# An antibody Fv against a cupin domain-containing protein

## The starting interface

The target was a cupin domain-containing protein from Gammaproteobacteria, and the binder was an antibody Fv. Heavy-chain (HC) and light-chain (LC) residues are numbered sequentially along each chain. All structures here were modeled, so every effect on binding is a prediction rather than a measurement.

Target sequence: MKETSFGYKKEIHYLDEKPKIELITFLKNGREHIHDVFETFVVLEGSGVIYSGEETVHVSAGDVVTIPPNTTHWMEPEQGSILSGFLWYHDTPCRYTST

Starting design: VH: QVQLVQSGAEVKKPGSSVKVSCKASGGIFNRRPISWVRQAPGQGLEWMGWILLFSGTPNYAQKFQGRVIITADESSNTAYMELNSLKSEDTAVYYCAKETEKKEKIGGKTRYPLGSIWGQGTMVTVSS VL: DIVLTQTPLSLPVSLGDQASISCRSSQSLLNFFGDTSLHWYLQKPGQSPKLLIYKVSNRASGVPDRFSGSGSGTDFTLKISRVEAEDLGVYFCSQNLQGFPRTFGAGTKLELK

This is the structural model for those sequences.
Amino acid sequence: MKETSFGYKKEIHYLDEKPKIELITFLKNGREHIHDVFETFVVLEGSGVIYSGEETVHVSAGDVVTIPPNTTHWMEPEQGSILSGFLWYHDTPCRYTST
Amino acid sequence: QVQLVQSGAEVKKPGSSVKVSCKASGGIFNRRPISWVRQAPGQGLEWMGWILLFSGTPNYAQKFQGRVIITADESSNTAYMELNSLKSEDTAVYYCAKETEKKEKIGGKTRYPLGSIWGQGTMVTVSS
Amino acid sequence: DIVLTQTPLSLPVSLGDQASISCRSSQSLLNFFGDTSLHWYLQKPGQSPKLLIYKVSNRASGVPDRFSGSGSGTDFTLKISRVEAEDLGVYFCSQNLQGFPRTFGAGTKLELK
């Protein structure tokens, strides 16, 4: 686990020398980020808020949130809690054709 | 209830700088950024940039990159906008603004309707 | 940046008229969560802008029901069923789809004939 300004993280899976899956814990409010890939956060423990573009998403353990590319976002643990889970970075979501 | 109170009007010479303050008071229901928007006389609204008070990292519109500096002082809940190398076309009212949300329940579901709060505006006049 | 194009830029009316203002976006404003990031502001003379309609059709607190918004994707309309003197001013559409940057339409001035 690497210490960060908001808590700690561990990069646990790589593709082409880039991290694809991170275990992350927010003890404090995270910093705003933007990137050109999708990001899915799977909440494993605690509760908090995910800010994505203009949207505010309240989350707790078991929730899954996907942030689209080129969208400003950050995470905030609820007062007196942590917000912990997996971050998964990925390309375009799978699309189904009509049948 | 959040209020945004800005510093007073300023008259500046070309080539100088101006720094406008925006104090947030009355509590903050969410941690959405404080934005800066300007309006030249008789013109539309122009978004300049934003900052989260707690992070201190600003984001700027392309047009203002390199001339604007947006900072924050979390301890006083105050954001600042500094515009450098002033020109006559920078004569405008400068607003700070913040989106808000209000928790409510509709049909047993929790919802967060969007709100918006604007400062009173700060007139900056650039003349020789 | 997402460009918002308002028409008309000036809208002369008589009190009691119906008014209609258009805003067109250079790209879809539908976000990943199923909401559309298109908002309307009214700026009365000498005042700061105030939120009028958010997410296409939702009236902000205290906004009379003579104001309505509609549209989807890239094409949006603000309507005033019966214009009152307090409705005069400049109307702006705005978007914040990606959180940054926010953009505004050029404005539509609602004024007496």
């Amino acid at each position: 686990m690497k210490e960060t300004s908001f808590g700690y993280k561990k990069e646990i899976h790589y593709l082409d020398e880039k991290p694809k899956i991170e275990l992350i814990t927010f003890l404090k409010n995270g910093r705003e980020h933007i990137h050109d890939v999708f990001e899915t956060f799977v909440v494993l423990e605690g509760s908090g808020v995910i800010y994505s573009g203009e949207e505010t998403v309240h989350v707790s353990a078991g929730d899954v949130v996907t942030i689209p590319p080129n969208t400003t976002h950050w995470m905030e643990p609820e007062q007196g809690s942590i917000l912990s889970g997996f971050l998964w970075y990925h390309d375009t979501p799978c699309r189904y054709t009509s049948t | 209830q959040v209020q945004l109170v800005q510093s007073g009007a300023e008259v500046k010479k070309p080539g100088s700088s101006v720094k406008v303050s925006c104090k947030a008071s009355g509590g903050i229901f969410n941690r959405r950024p404080i934005s800066w928007v300007r309006q030249a006389p008789g013109q539309g609204l122009e978004w300049m940039g934003w900052i989260l008070l707690f992070s201190g990292t600003p984001n700027y519109a392309q047009k203002f990159q390199g001339r604007v500096i947006i900072t924050a002082d979390e301890s006083s809940n105050t954001a600042y906008m500094e515009l450098n190398s002033l020109k006559s076309e920078d004569t405008a009212v400068y607003y700070c603004a913040k989106e808000t949300e209000k928790k409510e329940k509709i049909g047993g579901k929790t919802r967060y309707p969007l709100g918006s709060i604007w400062g009173q505006g700060t007139m900056v006049t650039v003349s020789s | 940046d997402i460009v918002l194009t308002q028409t008309p830029l000036s809208l002369p009316v008589s009190l009691g008229d119906q008014a209609s203002i258009s805003c067109r976006s250079s790209q879809s404003l539908l976000n990943f969560f199923g909401d559309t990031s298109l908002h309307w502001y009214l700026q009365k003379p000498g005042q700061s802008p105030k939120l009028l309609i958010y997410k296409v059709s939702n009236r902000a607190s205290g906004v009379p029901d003579r104001f309505s918004g509609s549209g989807s994707g890239t094409d949006f309309t603000l309507k005033i069923s019966r214009v009152e003197a307090e409705d005069l001013g400049v109307y702006f559409c705005s978007q914040n789809l990606q959180g940054f940057p926010r953009t505004f339409g050029a404005g539509t001035k609602l004024e007496l004939k």

The starting design straddled a target turn carrying Glu54 and Glu55. On one side, the LC laid Phe32 and Phe33 against a largely nonpolar surface and offered polar groups to both glutamates. On the other, the HC reached target Glu32, Thr56, His58, Trp74 and Glu76.

## The acidic turn and its flanks

The first mutant, LC K55N, replaced a CDR-L2 lysine that formed a salt bridge with target Glu55. It was far inferior to the starting design by the score. No reliable pose emerged, plausibly because a short, neutral asparagine could neither reach nor neutralize the carboxylate.

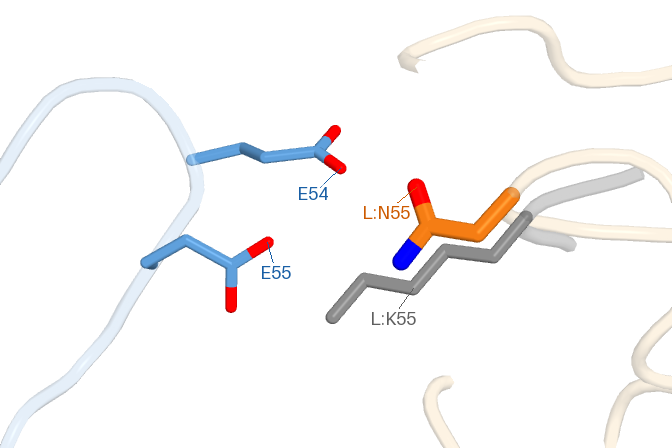
LC K55N near target Glu54 and Glu55, with the old side chain gray, the new one orange and target residues blue. Here and below, any dashes link polar atoms that lie close in one sampled model; the text follows the consensus of the predictions, so the two can differ.

LC F33L changed the CDR-L1 ring resting against target Ser52, Glu55, Val57 and Val65. A much weaker binder was expected, and the model could not place it with confidence. Leucine is also hydrophobic, so the ring's size and flat shape probably mattered.

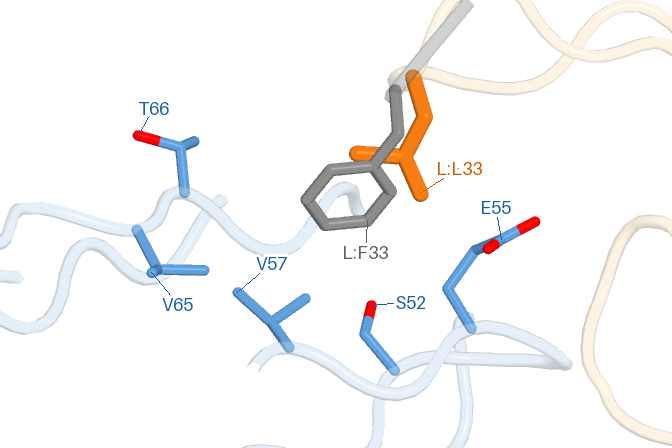
LC F33L with target Ser52, Glu55, Val57, Val65 and Thr66.

HC S55K/N59H came together with LC H39D. HC Ser55 had hydrogen-bonded to target Glu32, HC Asn59 had grazed that residue, and LC His39 had hydrogen-bonded to target Glu54. The mutant was far inferior by the score and lacked a dependable pose. An aspartate facing Glu54 may have been repelled, although no change was tested separately.

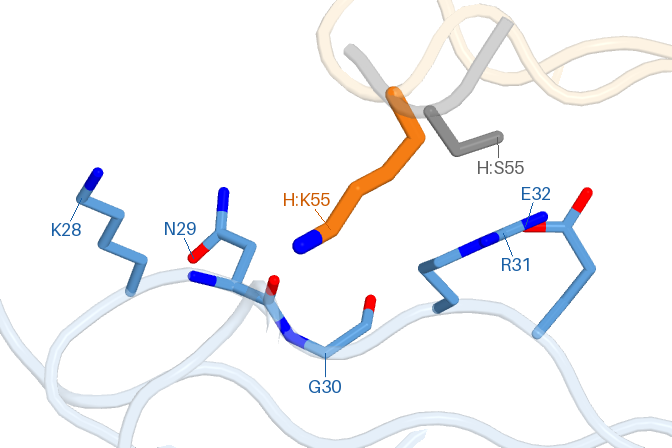
HC S55K beside target residues Lys28 through Glu32.

LC L97N replaced a CDR-L3 leucine that only brushed target Gly53 and Glu54. This mutant was expected to be a much stronger binder and became the running best. The asparagine itself hardly touched target Glu55, but the pose shifted. HC Ser35 gained a hydrogen bond to target Glu54, HC Trp50 moved from Glu32 onto Glu54, and HC Arg32 packed against Thr56. HC Phe54 left target Asn29, and HC Glu99 no longer crowded the like charge of Glu54. The benefit probably came from this reseating around the turn.

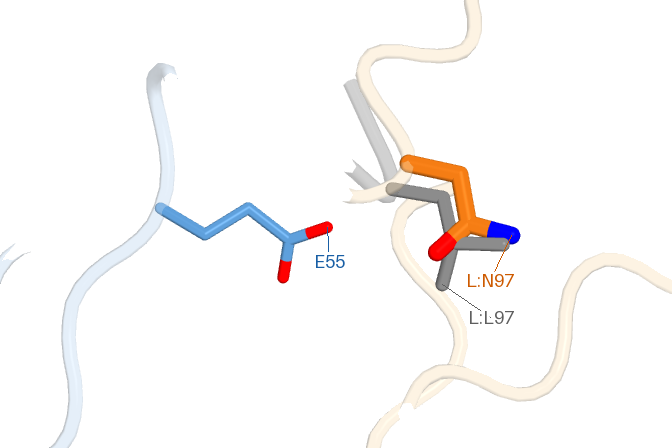
LC L97N next to target Glu55.

With L97N carried forward, HC N59Y/E99R was combined with LC F33V. HC Asn59 and Glu99 had lightly touched target Thr72 and Glu54, respectively, while LC Phe33 now covered Thr56 as well as its earlier partners. By the score, the mutant was far inferior to the running best. Its placement was uncertain; shrinking the ring was a likely contributor, given F33L, but was not isolated.

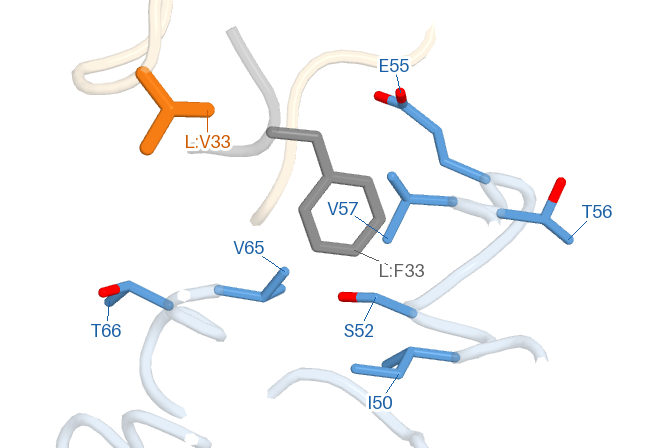
LC F33V amid target Ile50, Ser52, Glu55, Thr56, Val57, Val65 and Thr66.

## The Thr56 strand and the surrounding loops

HC R32Y changed a CDR-H1 arginine that packed against target Thr56 and hydrogen-bonded to it. The mutant was expected to be a weaker binder. Tyrosine kept both interactions and added packing on target Tyr51. HC Glu101 gained packing on target His58, while LC Asn96 lost it on Glu54. Removing a positive charge from near an acidic surface may have outweighed the gains.

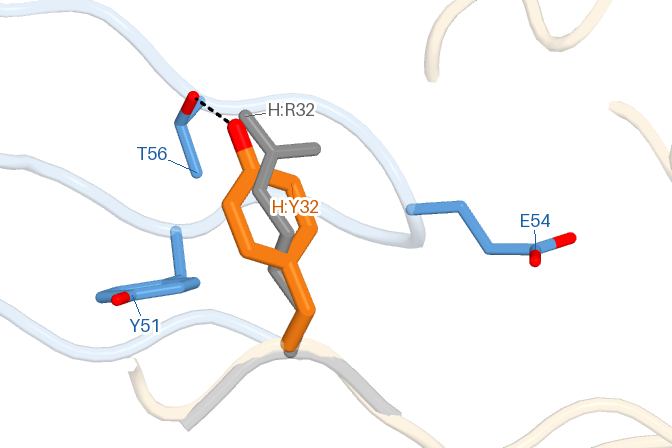
HC R32Y with target Tyr51, Glu54 and Thr56.

In CDR-H3, HC Y112M replaced a tyrosine lying against target His58. It proved inferior by the score. Methionine still touched the histidine, but a flexible chain may have made a poorer partner for the imidazole than a flat ring.

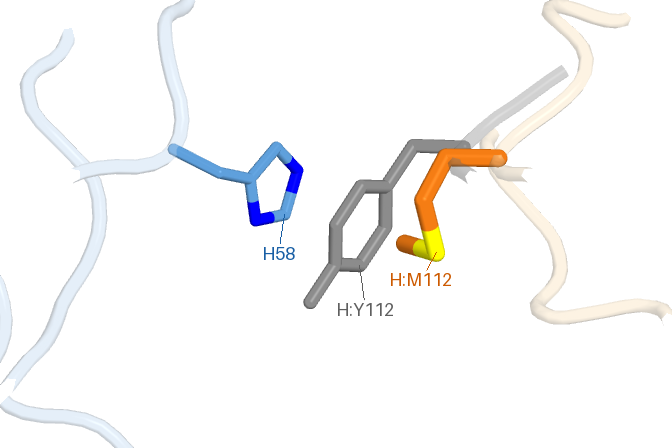
HC Y112M beside target His58.

The next mutant joined HC R32S/S35E to LC F32W. HC Arg32 had engaged target Thr56, HC Ser35 had hydrogen-bonded to Glu54, and LC Phe32 had packed against Phe38, Thr66 and Pro68. The result was expected to be a far weaker binder, and no convincing complex formed. Charge repulsion at Glu54, loss of the arginine and a bulkier ring could each have contributed.

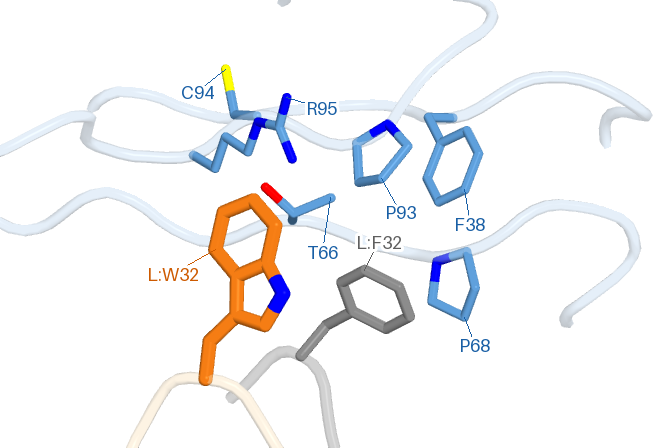
LC F32W with target Phe38, Thr66, Pro68, Pro93, Cys94 and Arg95.

HC N30D/E99Y and LC G99S altered three residues at the fringe of contact: HC Asn30 by target Tyr51, HC Glu99 by Glu54, and LC Gly99 by Thr71. The mutant was superior by the score and became the running best, with all three changes carried forward. HC Tyr99 packed on target Glu54, LC Ser99 skimmed the loop from Pro68 to Thr71, and HC Asp30 remained marginal. HC Glu101 also gained packing on target His58. Exchanging an acid for a neutral ring beside Glu54 was a plausible explanation, but no single change could be credited.

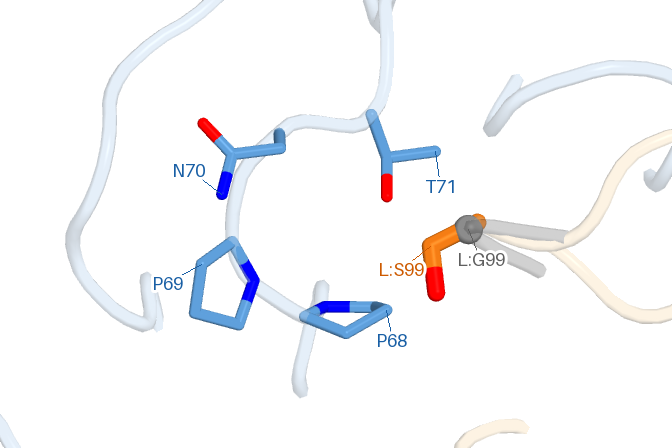
LC G99S along target Pro68, Pro69, Asn70 and Thr71.

HC R31N/S55R/Y99N replaced the arginine paired with target Glu76, the serine bonded to Glu32, and the new tyrosine on Glu54. A far weaker binder than the running best was expected. The model found no secure pose, perhaps because three separate contacts were disturbed at once.

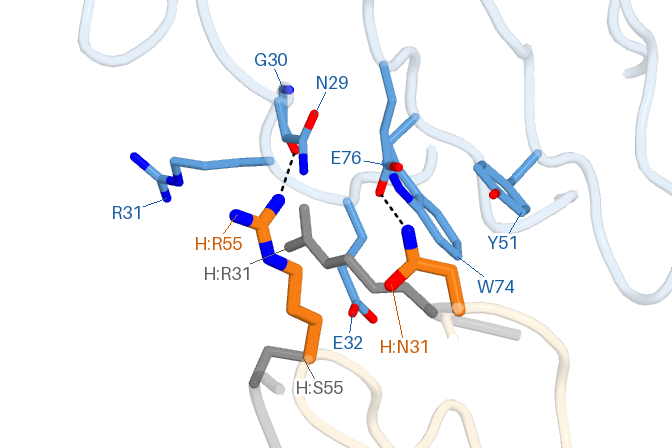
HC R31N/S55R with target Asn29 through Glu32, Tyr51, Trp74 and Glu76.

HC R32Y was then made in the current running best, where the arginine packed on target Tyr51 and Thr56 and hydrogen-bonded to the latter. It was inferior by the score here too. Tyrosine held Thr56 but traded Tyr51 for Glu54; HC Arg31 picked up Tyr51, and HC Glu101 lost its packing on His58. The repeated result suggested that arginine's charge or reach mattered beyond the hydrogen bond.

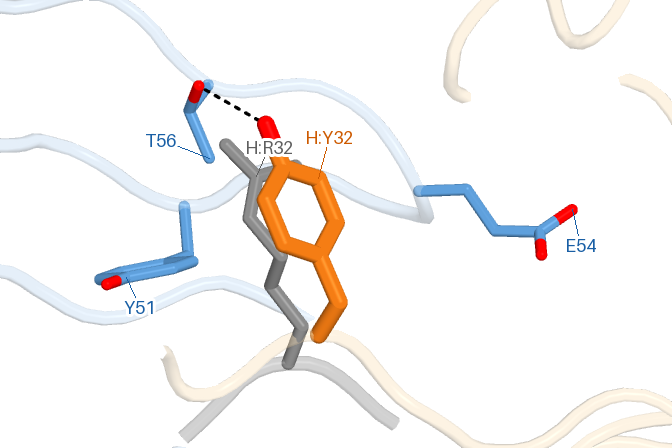
HC R32Y among target Tyr51, Glu54 and Thr56.

## CDR-H3 and the light-chain contact surface

HC R111I changed a CDR-H3 arginine with no persistent target contact. The mutant was far inferior by the score and could not be confidently positioned. Direct contacts did not explain this; loop shape or longer-range attraction to the acidic target might have been involved.

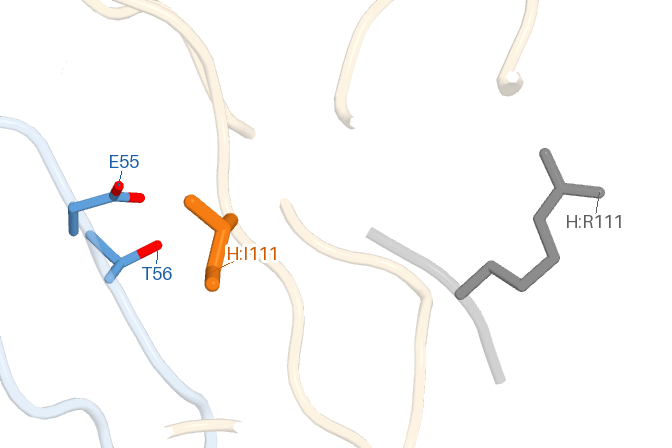
HC R111I in the vicinity of target Glu55 and Thr56.

HC R32Y/R111I was next paired with LC F32Y. HC Arg32 had touched target Tyr51 and Thr56, HC Arg111 had no steady partner, and LC Phe32 had rested on Phe38, Thr66 and Pro68. This mutant was expected to be a much weaker binder, although it did adopt a pose. HC Tyr32 retained Thr56, HC Ile111 remained unengaged, and LC Tyr32 added Pro93 to the old ring's contacts. HC Arg31 gained target Tyr51, while LC Phe33 lost Thr56. Both HC changes had been unfavorable alone, so the effect of F32Y remained unclear.

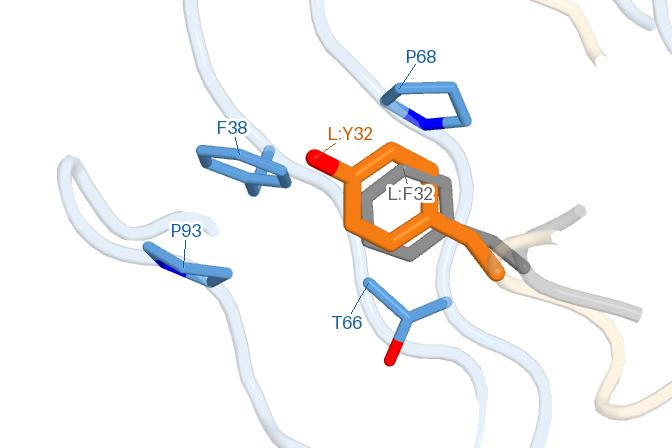
LC F32Y with target Phe38, Thr66, Pro68 and Pro93.

A related mutant combined HC R32Y/I106K with LC F32Y, changing the same two contact residues and a CDR-H3 isoleucine that had no lasting contact. The score placed it as far inferior, and its pose was unresolved. R32Y probably contributed, but the other changes could not be disentangled.

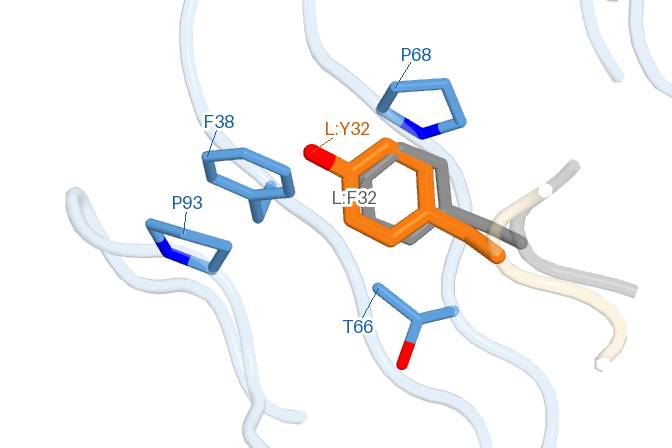
LC F32Y facing target Phe38, Thr66, Pro68 and Pro93.

HC T110I replaced another CDR-H3 residue without a steady target partner. The mutant was about equal by the score, and the running best was retained. Isoleucine likewise made no regular contact, consistent with a position facing away from the interface.

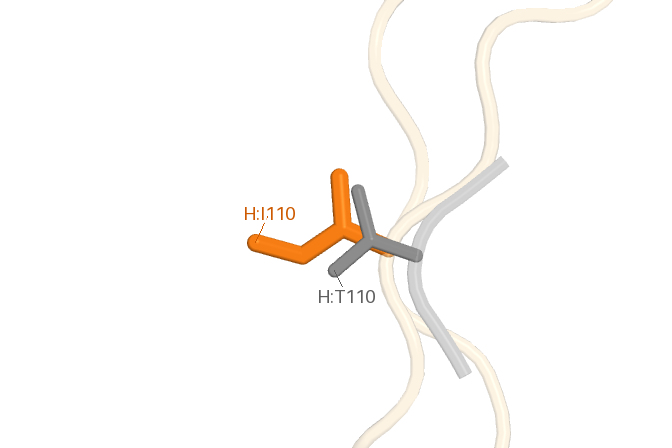
HC T110I, with no target residue close enough to be drawn.

LC R102I replaced a CDR-L3 arginine that formed a salt bridge with target Glu54 in the running best. It was expected to be a far weaker binder and gave no trustworthy pose. Isoleucine presumably left the enclosed carboxylate without a countercharge.

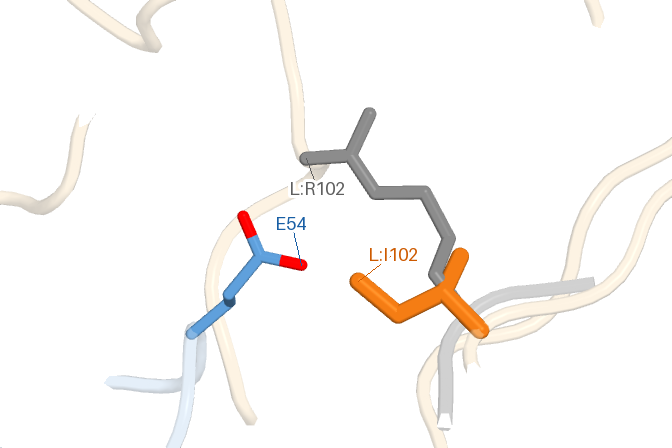
LC R102I near target Glu54.

HC P33R accompanied LC F33Q/Q98Y. HC Pro33 had grazed target Gly53 and Glu54, and LC Phe33 had covered Ser52, Glu55, Thr56, Val57 and Val65. LC Gln98 had hydrogen-bonded to Ser52 and packed on Glu55 and Pro68. The mutant was far inferior by the score. HC Arg33 bonded to target Thr56 and the backbone of Gly53 and Glu55, and packed on Glu54 and Trp74. However, LC Gln33 kept only Val65, and LC Tyr98 packed without the hydrogen bond. HC Arg32 left Thr56 and bonded to Tyr51, HC Glu101 packed on Thr56, and HC Tyr99 lost Glu54. The new arginine apparently displaced existing contacts without compensating for the LC losses.

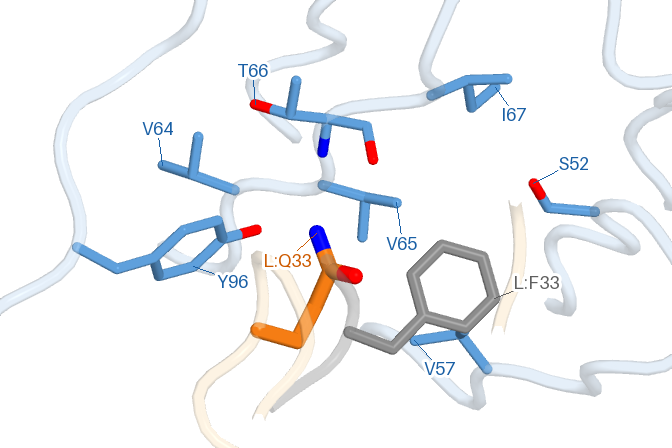
LC F33Q with target Ser52, Val57, Val64, Val65, Thr66, Ile67 and Tyr96.

LC F33P changed that same phenylalanine alone, at its seat across the target strands bearing Ser52, Val57 and Val65. A much weaker binder was expected, and no credible pose was obtained. Proline lacked the broad aromatic face and may also have distorted CDR-L1.

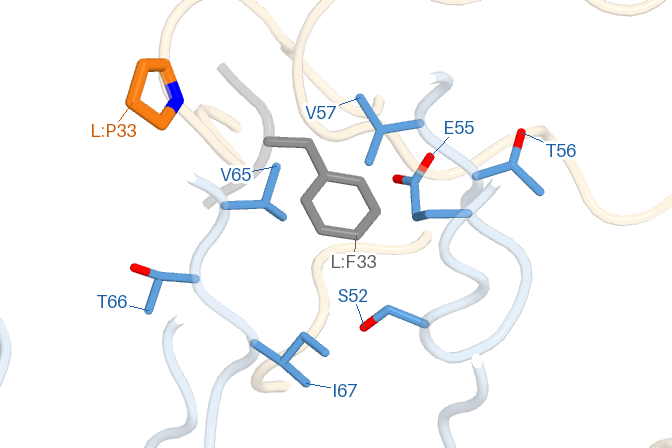
LC F33P with target Ser52, Glu55, Thr56, Val57, Val65, Thr66 and Ile67.

## The resulting interface

The best design overall carried HC N30D/E99Y and LC L97N/G99S. It was far superior to the start by the score, and its interface was modeled with moderate confidence.

Final design: VH: QVQLVQSGAEVKKPGSSVKVSCKASGGIFDRRPISWVRQAPGQGLEWMGWILLFSGTPNYAQKFQGRVIITADESSNTAYMELNSLKSEDTAVYYCAKYTEKKEKIGGKTRYPLGSIWGQGTMVTVSS VL: DIVLTQTPLSLPVSLGDQASISCRSSQSLLNFFGDTSLHWYLQKPGQSPKLLIYKVSNRASGVPDRFSGSGSGTDFTLKISRVEAEDLGVYFCSQNNQSFPRTFGAGTKLELK

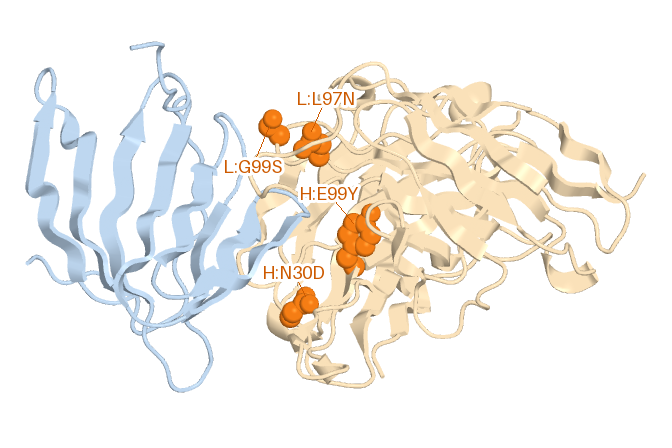
The whole final complex, with the target pale blue, the binder pale orange and side chains that differ from the start as orange spheres.

The predictions favored surrounding the target's acidic turn with positive or neutral partners. Glu54 was met by the charge of LC Arg102, the hydroxyl of HC Ser35 and the rings of HC Trp50 and Tyr99. Glu55 took hydrogen bonds from LC Asn31 and Ser37. LC Lys55 mattered in the starting pose, although its salt bridge was not among the final contacts. Asparagine was preferred to leucine at LC 97, apparently through its effect on the pose.

On the flanks, the predictions favored phenylalanine at LC 33 over target Val57 and Val65, tyrosine at HC 112 against His58, and arginine at HC 32 beside Thr56. LC Phe32, HC Arg31 and HC Ser55 supplied further contacts but were changed only in combinations. The modeled results argued against shrinking LC Phe33, removing the positive charges at HC 32, HC 111 or LC 102, and, less directly, placing acids beside Glu54.